Student: The target is large ribosomal subunit protein uL5.

Target sequence: MTNRLKEKYTNEVVPALTEQFNYTSIMAVPKVDKIVINMGVGDAVNNSKNLDKAVAELALISGQKPLITKAKKSVAAFRLREGMPIGAKVTLRGERMFEFLDKLVTVSLPRVRDFHGVSNKAFDGRGNYTLGVKEQLIFPEINYDDVDKVRGMDIVIVTTANTDEESRELLAKLGMPFAK

Starting nanobody: EVQLVESGGGVVQPGRSLRLSCAASGFSFSSFSMHWVRQAPGKGLEWIGNIRVSGSTYYNPSLKSLVTISRDDSTNTLYLQMNSLRAEDTAIYYCARDKTPGLSFGVDIDDLDSWGKGTLVTVSS

Predicted structure:
């Protein structure tokens, strides 16, 4: 069965964006390309259990096995050792991407304490959006009783939009609860 | 235009603590990872650590027990708390913005696209 949000994109969002921005080709209509989720683990070197738990939580939230992110040796002034584990990430595409996005906007974000919307200015100038989640507990896959510590994550929504305004309208029509 | 202004530097005695601030303007502060970097007299740059959009922090292992980075998104301010200061902590302290949100843990100097002018901390008796 096709994801609800993918159907909404095809049937409602594409026509609305085409009318709003006067696209002449369906190929020009912006879409969500991928979602990258990162969990930084600042004490991963000294506490491998903390990294293991972060990986497990990210796997539950995303439905996909995360990759361990490691420090890359810098030529310049930074004195990090090459290969130090520093966190975990996952990149979601296709159906898993839409399932995650739907859950994020309809279930998880409304559970944020004192939620007033997400920033409508967190775009990078190229149509990509970054959202910080301070507590993994907002995701229903995370059982409160199993949580050892609160972990935050960065969620990057990569789109094919050429401008932040096009991307903002795309995400708003997909249900992103932007603050006024 | 992006502006980063550090403050809180000065002369401080060894063993004391000091808190530096970095006031940010001209961009959506809450959407970017932020870094502290220092440069001792006659030395190269030394990365201190970063704080991500989520509030998660990562530190240079050689400084981890001595420093704490925090942010206040409501005031667009980045902080560096330094404890048990030593003469070797004498340096110019910079705050910097990371251009690669969410995809990098801030360990590449080329990802730092905006820098403050720095604030001098001198640790001496």
């Amino acid at each position: 069965m096709t994801n609800r949000l993918k159907e909404k994109y095809t049937n409602e969002v594409v026509p609305a964006l085409t009318e709003q921005f006067n696209y002449t080709s369906i190929m020009a209509v912006p879409k969500v390309d991928k979602i990258v989720i990162n969990m930084g683990v600042g004490d991963a070197v000294n506490n491998s259990k903390n990294l293991d738990k972060a990986v497990a939580e990210l796997a539950l939230i995303s439905g996909q096995k995360p990759l361990i992110t490691k420090a890359k040796k810098s030529v310049a002034a930074f004195r990090l050792r090459e290969g130090m584990p520093i966190g975990a990430k996952v990149t979601l595409r296709g159906e898993r991407m839409f399932e995650f996005l739907d859950k994020l906007v309809t279930v998880s974000l409304p559970r944020v304490r004192d939620f007033h919307g997400v920033s409508n200015k967190a775009f990078d100038g190229r149509g990509n959006y970054t959202l910080g989640v301070k507590e993994q507990l907002i995701f229903p896959e995370i059982n409160y009783d199993d949580v050892d510590k609160v972990r935050g994550m960065d969620i990057v929504i990569v789109t094919t939009a050429n401008t932040d305004e096009e991307s903002r309208e795309l995400l708003a029509k997909l249900g992103m609860p932007f603050a006024k | 235009e992006v502006q980063l202004v550090e403050s809180g530097g000065g002369v401080v005695q060894p063993g004391r603590s000091l808190r530096l601030s970095c006031a940010a303007s001209g961009f959506s502060f809450s959407s970017f990872s932020m870094h502290w970097v220092r440069q001792a007299p006659g030395k190269g740059l030394e990365w201190i650590g970063n704080i991500r959009v989520s509030g998660s922090t990562y530190y240079n292992p050689s400084l981890k027990s001595l420093v704490t980075i925090s942010r206040d998104d409501s005031t667009n301010t980045l902080y560096l708390q330094m404890n048990s200061l030593r003469a070797e902590d004498t340096a110019i302290y910079y705050c910097a913005r990371d251009k690669t949100p969410g995809l990098s843990f801030g360990v590449d100097i080329d990802d730092l696209d905006s820098w403050g002018k720095g604030t001098l901390v001198t640790v001496s008796s």

Tutor: Every structure and binding effect here is a model's prediction, with nothing measured in an assay.

Student: Numbering each chain sequentially, binder Ser31 in CDR1 rests against target Ala122. How does S31A stack up against the starting design?

Tutor: It is predicted to come out ahead and becomes the baseline. Ala31 keeps that contact and binder Phe32 reaches target Asp124, although binder Arg52 loses its salt bridge to target Asp154. A methyl may suit the nonpolar Ala122 better than a hydroxyl does.

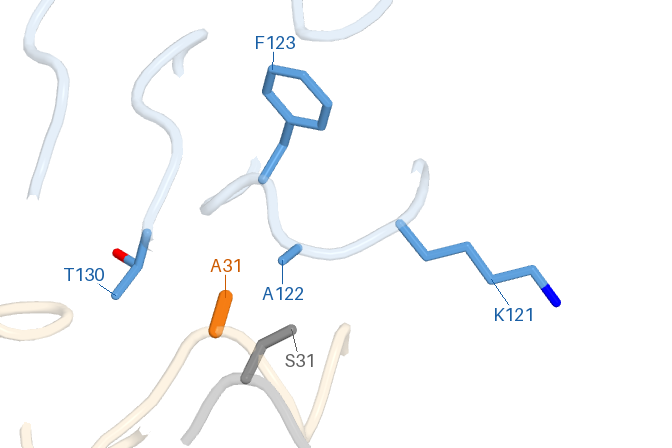
S31A near target Ala122 and Phe123, with the old side chain gray, the new one orange and target residues blue. Only one of the repeated predictions is pictured each time, with dashes for its possible hydrogen bonds; the discussion ignores those that don't recur across predictions.

Student: Arg52, in CDR2, still touches target Asp154. Does R52H undermine the baseline?

Tutor: Yes, predicted binding weakens, so arginine stays. His52 hydrogen bonds to Asp154, but the binder's framework loses contacts with target Arg79 and Leu80, which may outweigh that gain.

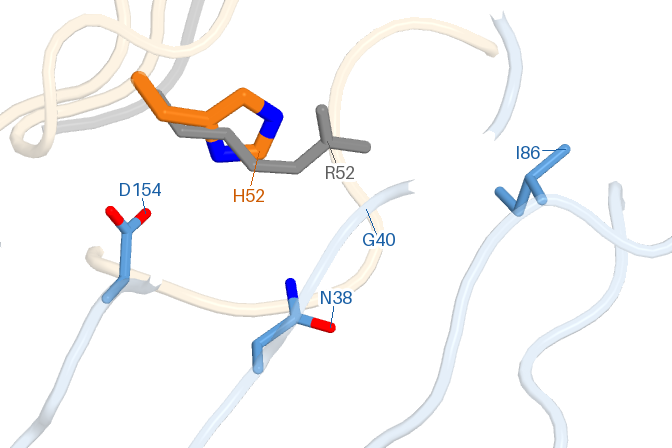
R52H beside target Asn38, Gly40 and Asp154.

Student: Binder Ile109, in CDR3, leans on target Phe78. How would you characterise I109P?

Tutor: Favourable: modelled binding improves, and the mutation is kept. Pro109 touches both Ala77 and Phe78 in a target helix, and the Arg52 salt bridge returns. Proline's ring probably fits this nonpolar patch while stiffening the loop.

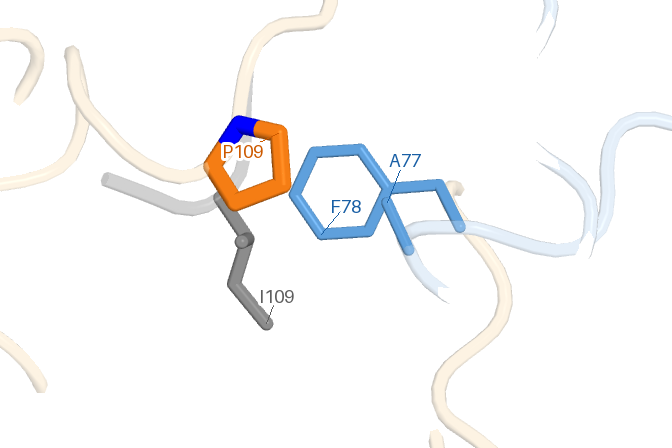
I109P against target Ala77 and Phe78.

Student: With Arg52 again paired with target Asp154, does R52Y make a better binder?

Tutor: No, the prediction is about the same, so the baseline stands. Tyr52 lies against target Gly40 and Asp154, and binder Val53 gains a backbone hydrogen bond to Asp154. These plausibly offset the lost salt bridge.

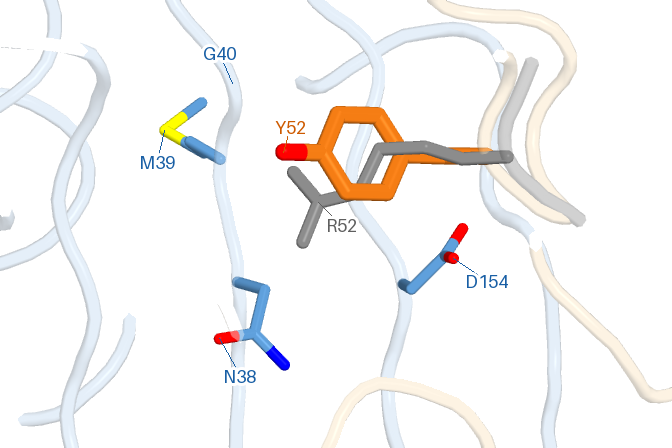
R52Y near target Gly40 and Asp154.

Student: Binder Ser104 grazes target Asn38, while Val107 sits against target Phe78, Leu80 and Pro85. With S104D and V107G together, would binding remain the same?

Tutor: No, it is expected to decrease, and neither is kept. Asp104 forms a salt bridge with target Lys89, but Gly107 hardly reaches Phe78 and Leu80. Losing hydrophobic contact could be the cost, though the pair cannot be separated here.

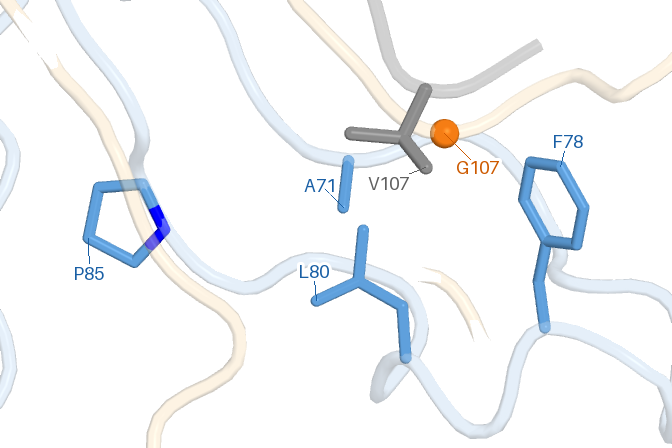
V107G beside target Phe78, Leu80 and Pro85.

Student: Binder Phe105 covers target Gly40, Pro85, Ile86 and Gly87. How does F105D compare when joined by V107F, at the valine beside target Phe78 and Leu80?

Tutor: The mutant falls behind in the predictions and is dropped. Asp105 pairs with target Lys72 and Lys89, but Phe107 retains only Leu80. The binder shifts, and its framework residues Val37, Leu45 and Trp47 lose interactions with target Phe78. The larger ring at 107 may crowd that patch, though either mutation could contribute.

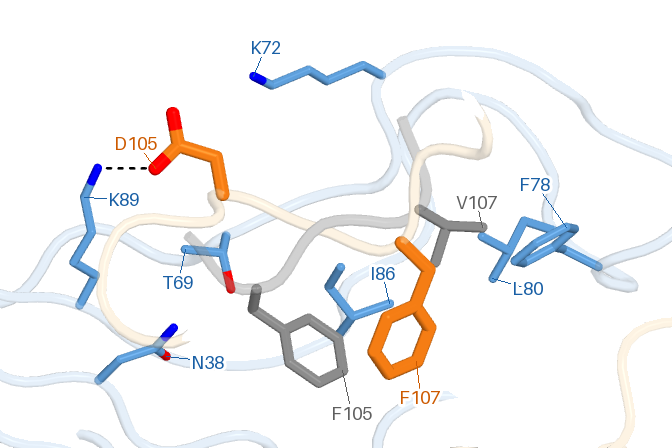
F105D and V107F among target Lys72, Phe78, Leu80 and Lys89.

Student: Binder Val53 touches Thr130 on a target strand. Does V53R undermine what the baseline does well?

Tutor: Yes, predicted binding is far worse, so valine stays. The mutant cannot be placed reliably on the target, leaving its contacts unknown. Perhaps a long, charged side chain has no room against this strand.

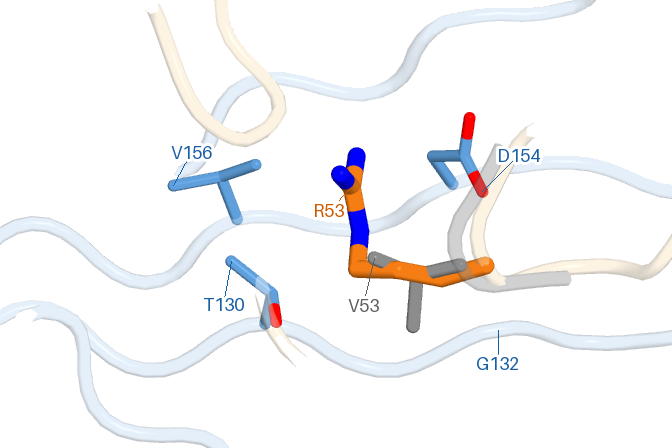
V53R with target Thr130, Gly132 and Asp154.

Student: Binder Leu103 meets target Val36 and Val156. What is the effect of L103Y?

Tutor: Unfavourable: computed binding suffers, and leucine remains. Tyr103 touches the same valines, but binder Phe105 loses target Gly40 and Gly87. The extra bulk may disturb how CDR3 settles.

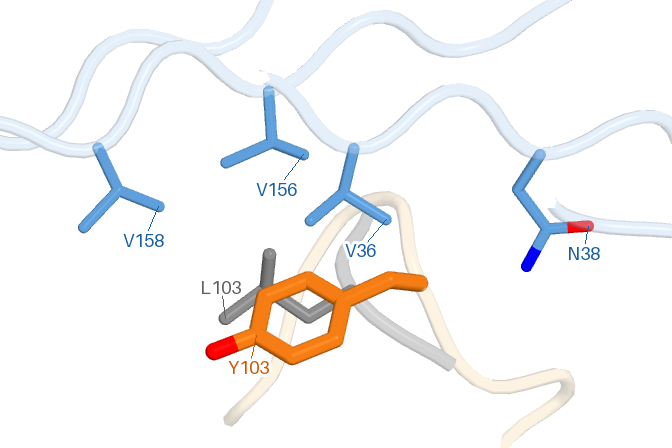
L103Y near target Val36 and Val156.

Student: Ser104 skims target Asn38, and Phe105 lies over target Gly40 and Pro85 through Gly87. Do S104D and F105D together make a better binder?

Tutor: No, a worse one by prediction, so the baseline holds. Asp104 pairs with target Lys72 and Lys89, and Asp105 hydrogen bonds to target Asn38 and Thr69, but binder Arg52 lets go of Asp154. The new polar contacts may not repay that loss and the cost of stripping water from adjacent acids.

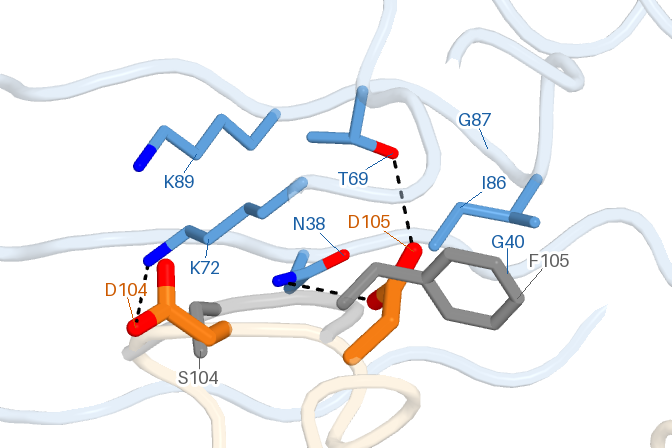
S104D and F105D among target Asn38, Thr69, Lys72 and Lys89.

Student: Suppose R52Y and F105D replace the arginine on target Asp154 and the ring on target Ile86. Would binding remain the same?

Tutor: Yes, roughly, in the model, and neither is adopted. Tyr52 touches target Gly40 and Asp154, while Asp105 bridges to target Lys72 and Lys89. Since R52Y alone is also level, salt bridges seem able to replace the Phe105 ring in this setting.

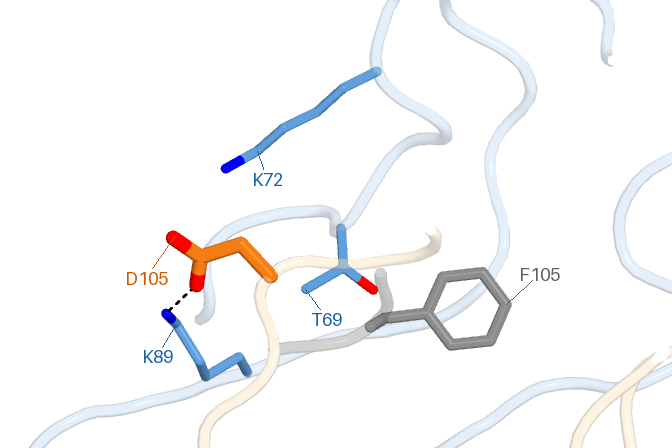
F105D near target Thr69, Lys72 and Lys89, with the old binder laid onto the new pose.

Student: Binder Ser30 only brushes target Ser119, Lys121 and Ala122, and Arg52 still pairs with Asp154. How does the mutant with S30L and R52W stack up?

Tutor: Far ahead in predicted binding, and both mutations join the baseline. Leu30 settles on Ala122, while Trp52 spans target Asn38, Met39, Gly40 and Asp154. Binder Val53 gains a backbone hydrogen bond to Asp154, though Leu103 leaves its valines. Glycine leaves the strand's backbone exposed, which probably suits a broad, flat indole, but Leu30 may share the credit.

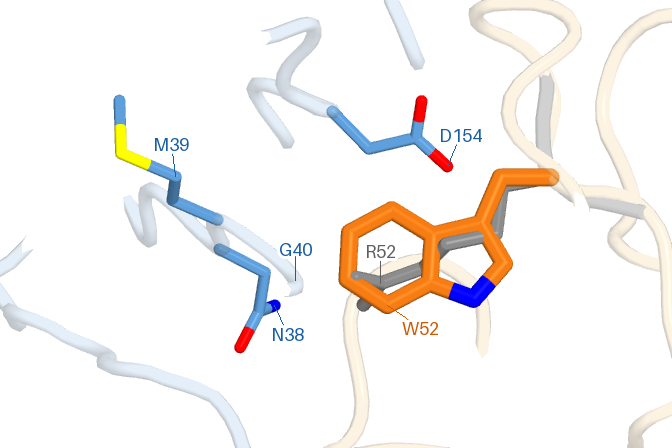
R52W against target Asn38, Met39, Gly40 and Asp154.

Student: Binder Ala31 now touches target Ala122 and Phe123, with a backbone hydrogen bond to Thr130. Does A31L undermine this baseline?

Tutor: Yes, modelled binding declines, so alanine stays. Leu31 also reaches target Asp124, but the binder shifts, losing contacts from its Ser28 to target Lys121 and its Phe32 to Asp124. The site appears to suit something both nonpolar and small.

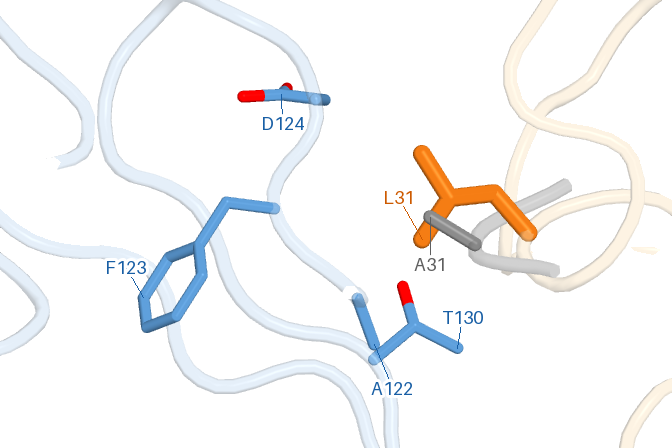
A31L beside target Ala122, Phe123 and Asp124.

Student: Binder Val53 contacts target Thr130, Gly132 and Asp154. Binder Tyr58 lies along target Gly40, Val41 and Gly42, hydrogen bonding to the Gly40 backbone. How would you characterise V53Q with Y58T?

Tutor: Slightly unfavourable for predicted binding, so neither is kept. Gln53 preserves the backbone hydrogen bond to Asp154 but loses Gly132, and Thr58 touches target Ile86 instead of the Gly40 stretch. Either loss could explain the small decline.

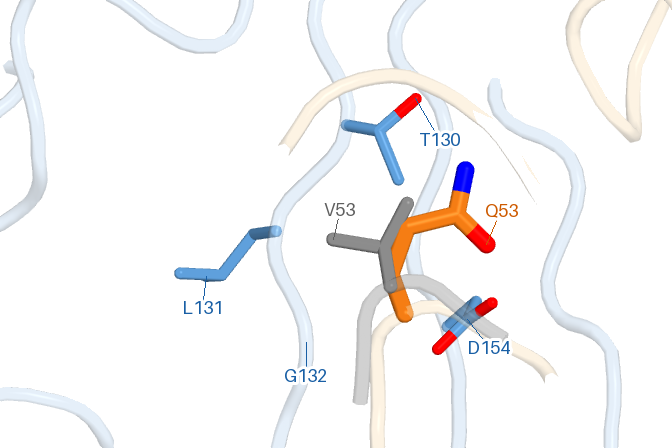
V53Q near target Thr130, Gly132 and Asp154.

Student: At that same valine, by target Thr130 and Asp154, does V53Y make a better binder?

Tutor: No, a far worse one is predicted, and valine remains. Tyr53 lies along target Thr130, Leu131 and Gly132 but loses the Asp154 bond, and binder Trp52 comes off Asn38, Met39 and Gly40. The rigid ring probably pushes CDR2 out of position, whereas a flexible, neutral glutamine can adapt.

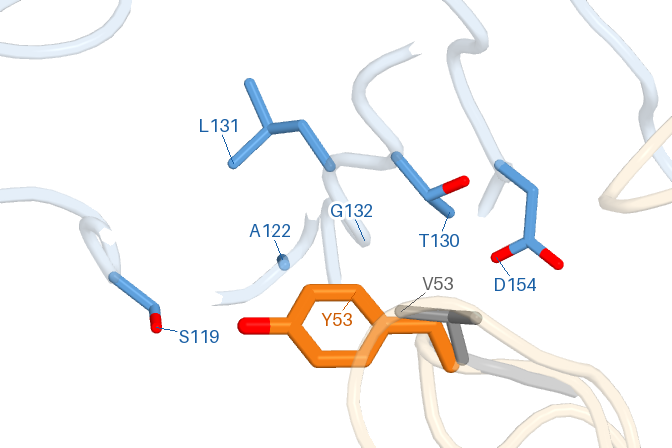
V53Y with target Thr130, Leu131, Gly132 and Asp154.

Student: Trp52 covers target Asn38 through Gly40, plus Asp154. If W52K were the only difference, would binding remain the same?

Tutor: No, it is expected to decrease, so tryptophan stays. Lys52 touches only Asp154, without a salt bridge. With histidine behind arginine and tyrosine level with it, this suggests that broad coverage matters more here than simply having a ring or a positive charge.

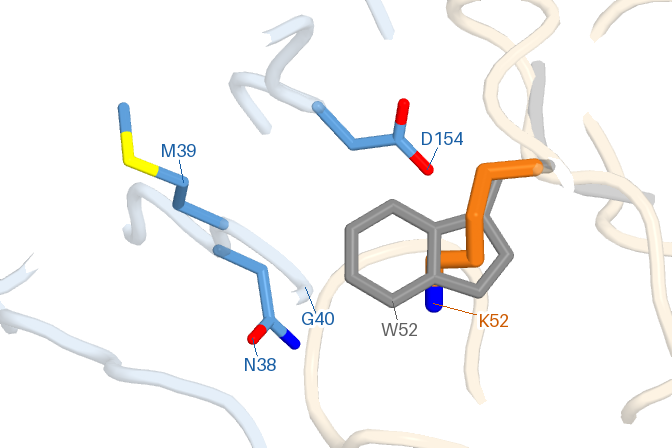
W52K beside target Asn38, Met39, Gly40 and Asp154.

Student: Which design comes out best overall?

Tutor: The one carrying S30L, S31A, R52W and I109P, predicted to bind far better than the start.

Its sequence: EVQLVESGGGVVQPGRSLRLSCAASGFSFLAFSMHWVRQAPGKGLEWIGNIWVSGSTYYNPSLKSLVTISRDDSTNTLYLQMNSLRAEDTAIYYCARDKTPGLSFGVDPDDLDSWGKGTLVTVSS

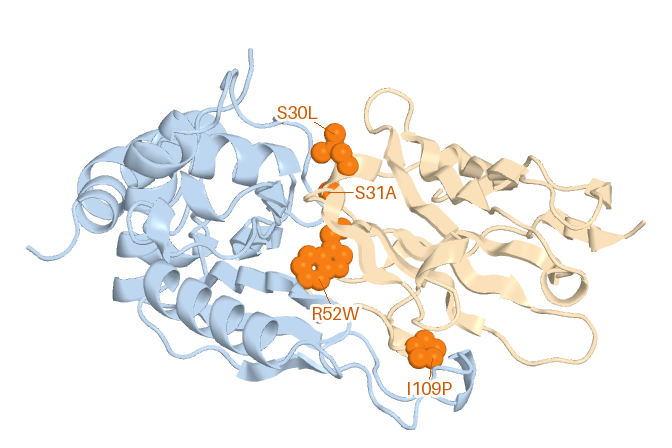
The final complex, with the target pale blue, the binder pale orange and side chains that differ from the start as orange spheres.

Student: What does this target want from a binder?

Tutor: The predictions favor CDR2 lying close against the target's strands, with a broad ring at 52 over Asn38 through Gly40, a compact valine at 53 keeping its backbone bond to Asp154, and probably tyrosine at 58. In CDR1 they favor a small alanine at 31 beside target Ala122, with leucine at 30 a possible help.

Target Phe78 anchors another patch, surrounded by binder Val37, Leu45, Trp47, Pro109 and Leu112. Nearby, a medium hydrophobic residue at binder position 107 seems to suit target Leu80, although its replacements appear only in double mutants. Binder Phe105 makes broad contact, yet aspartate there keeps pace alongside Tyr52.

The predictions disfavor arginine or tyrosine at 53 most strongly, and also extra bulk at 31 or 103 and histidine or lysine at 52. No mutant adding salt bridges to target Lys72 or Lys89 comes out ahead, so close fit appears to count for more than added charge.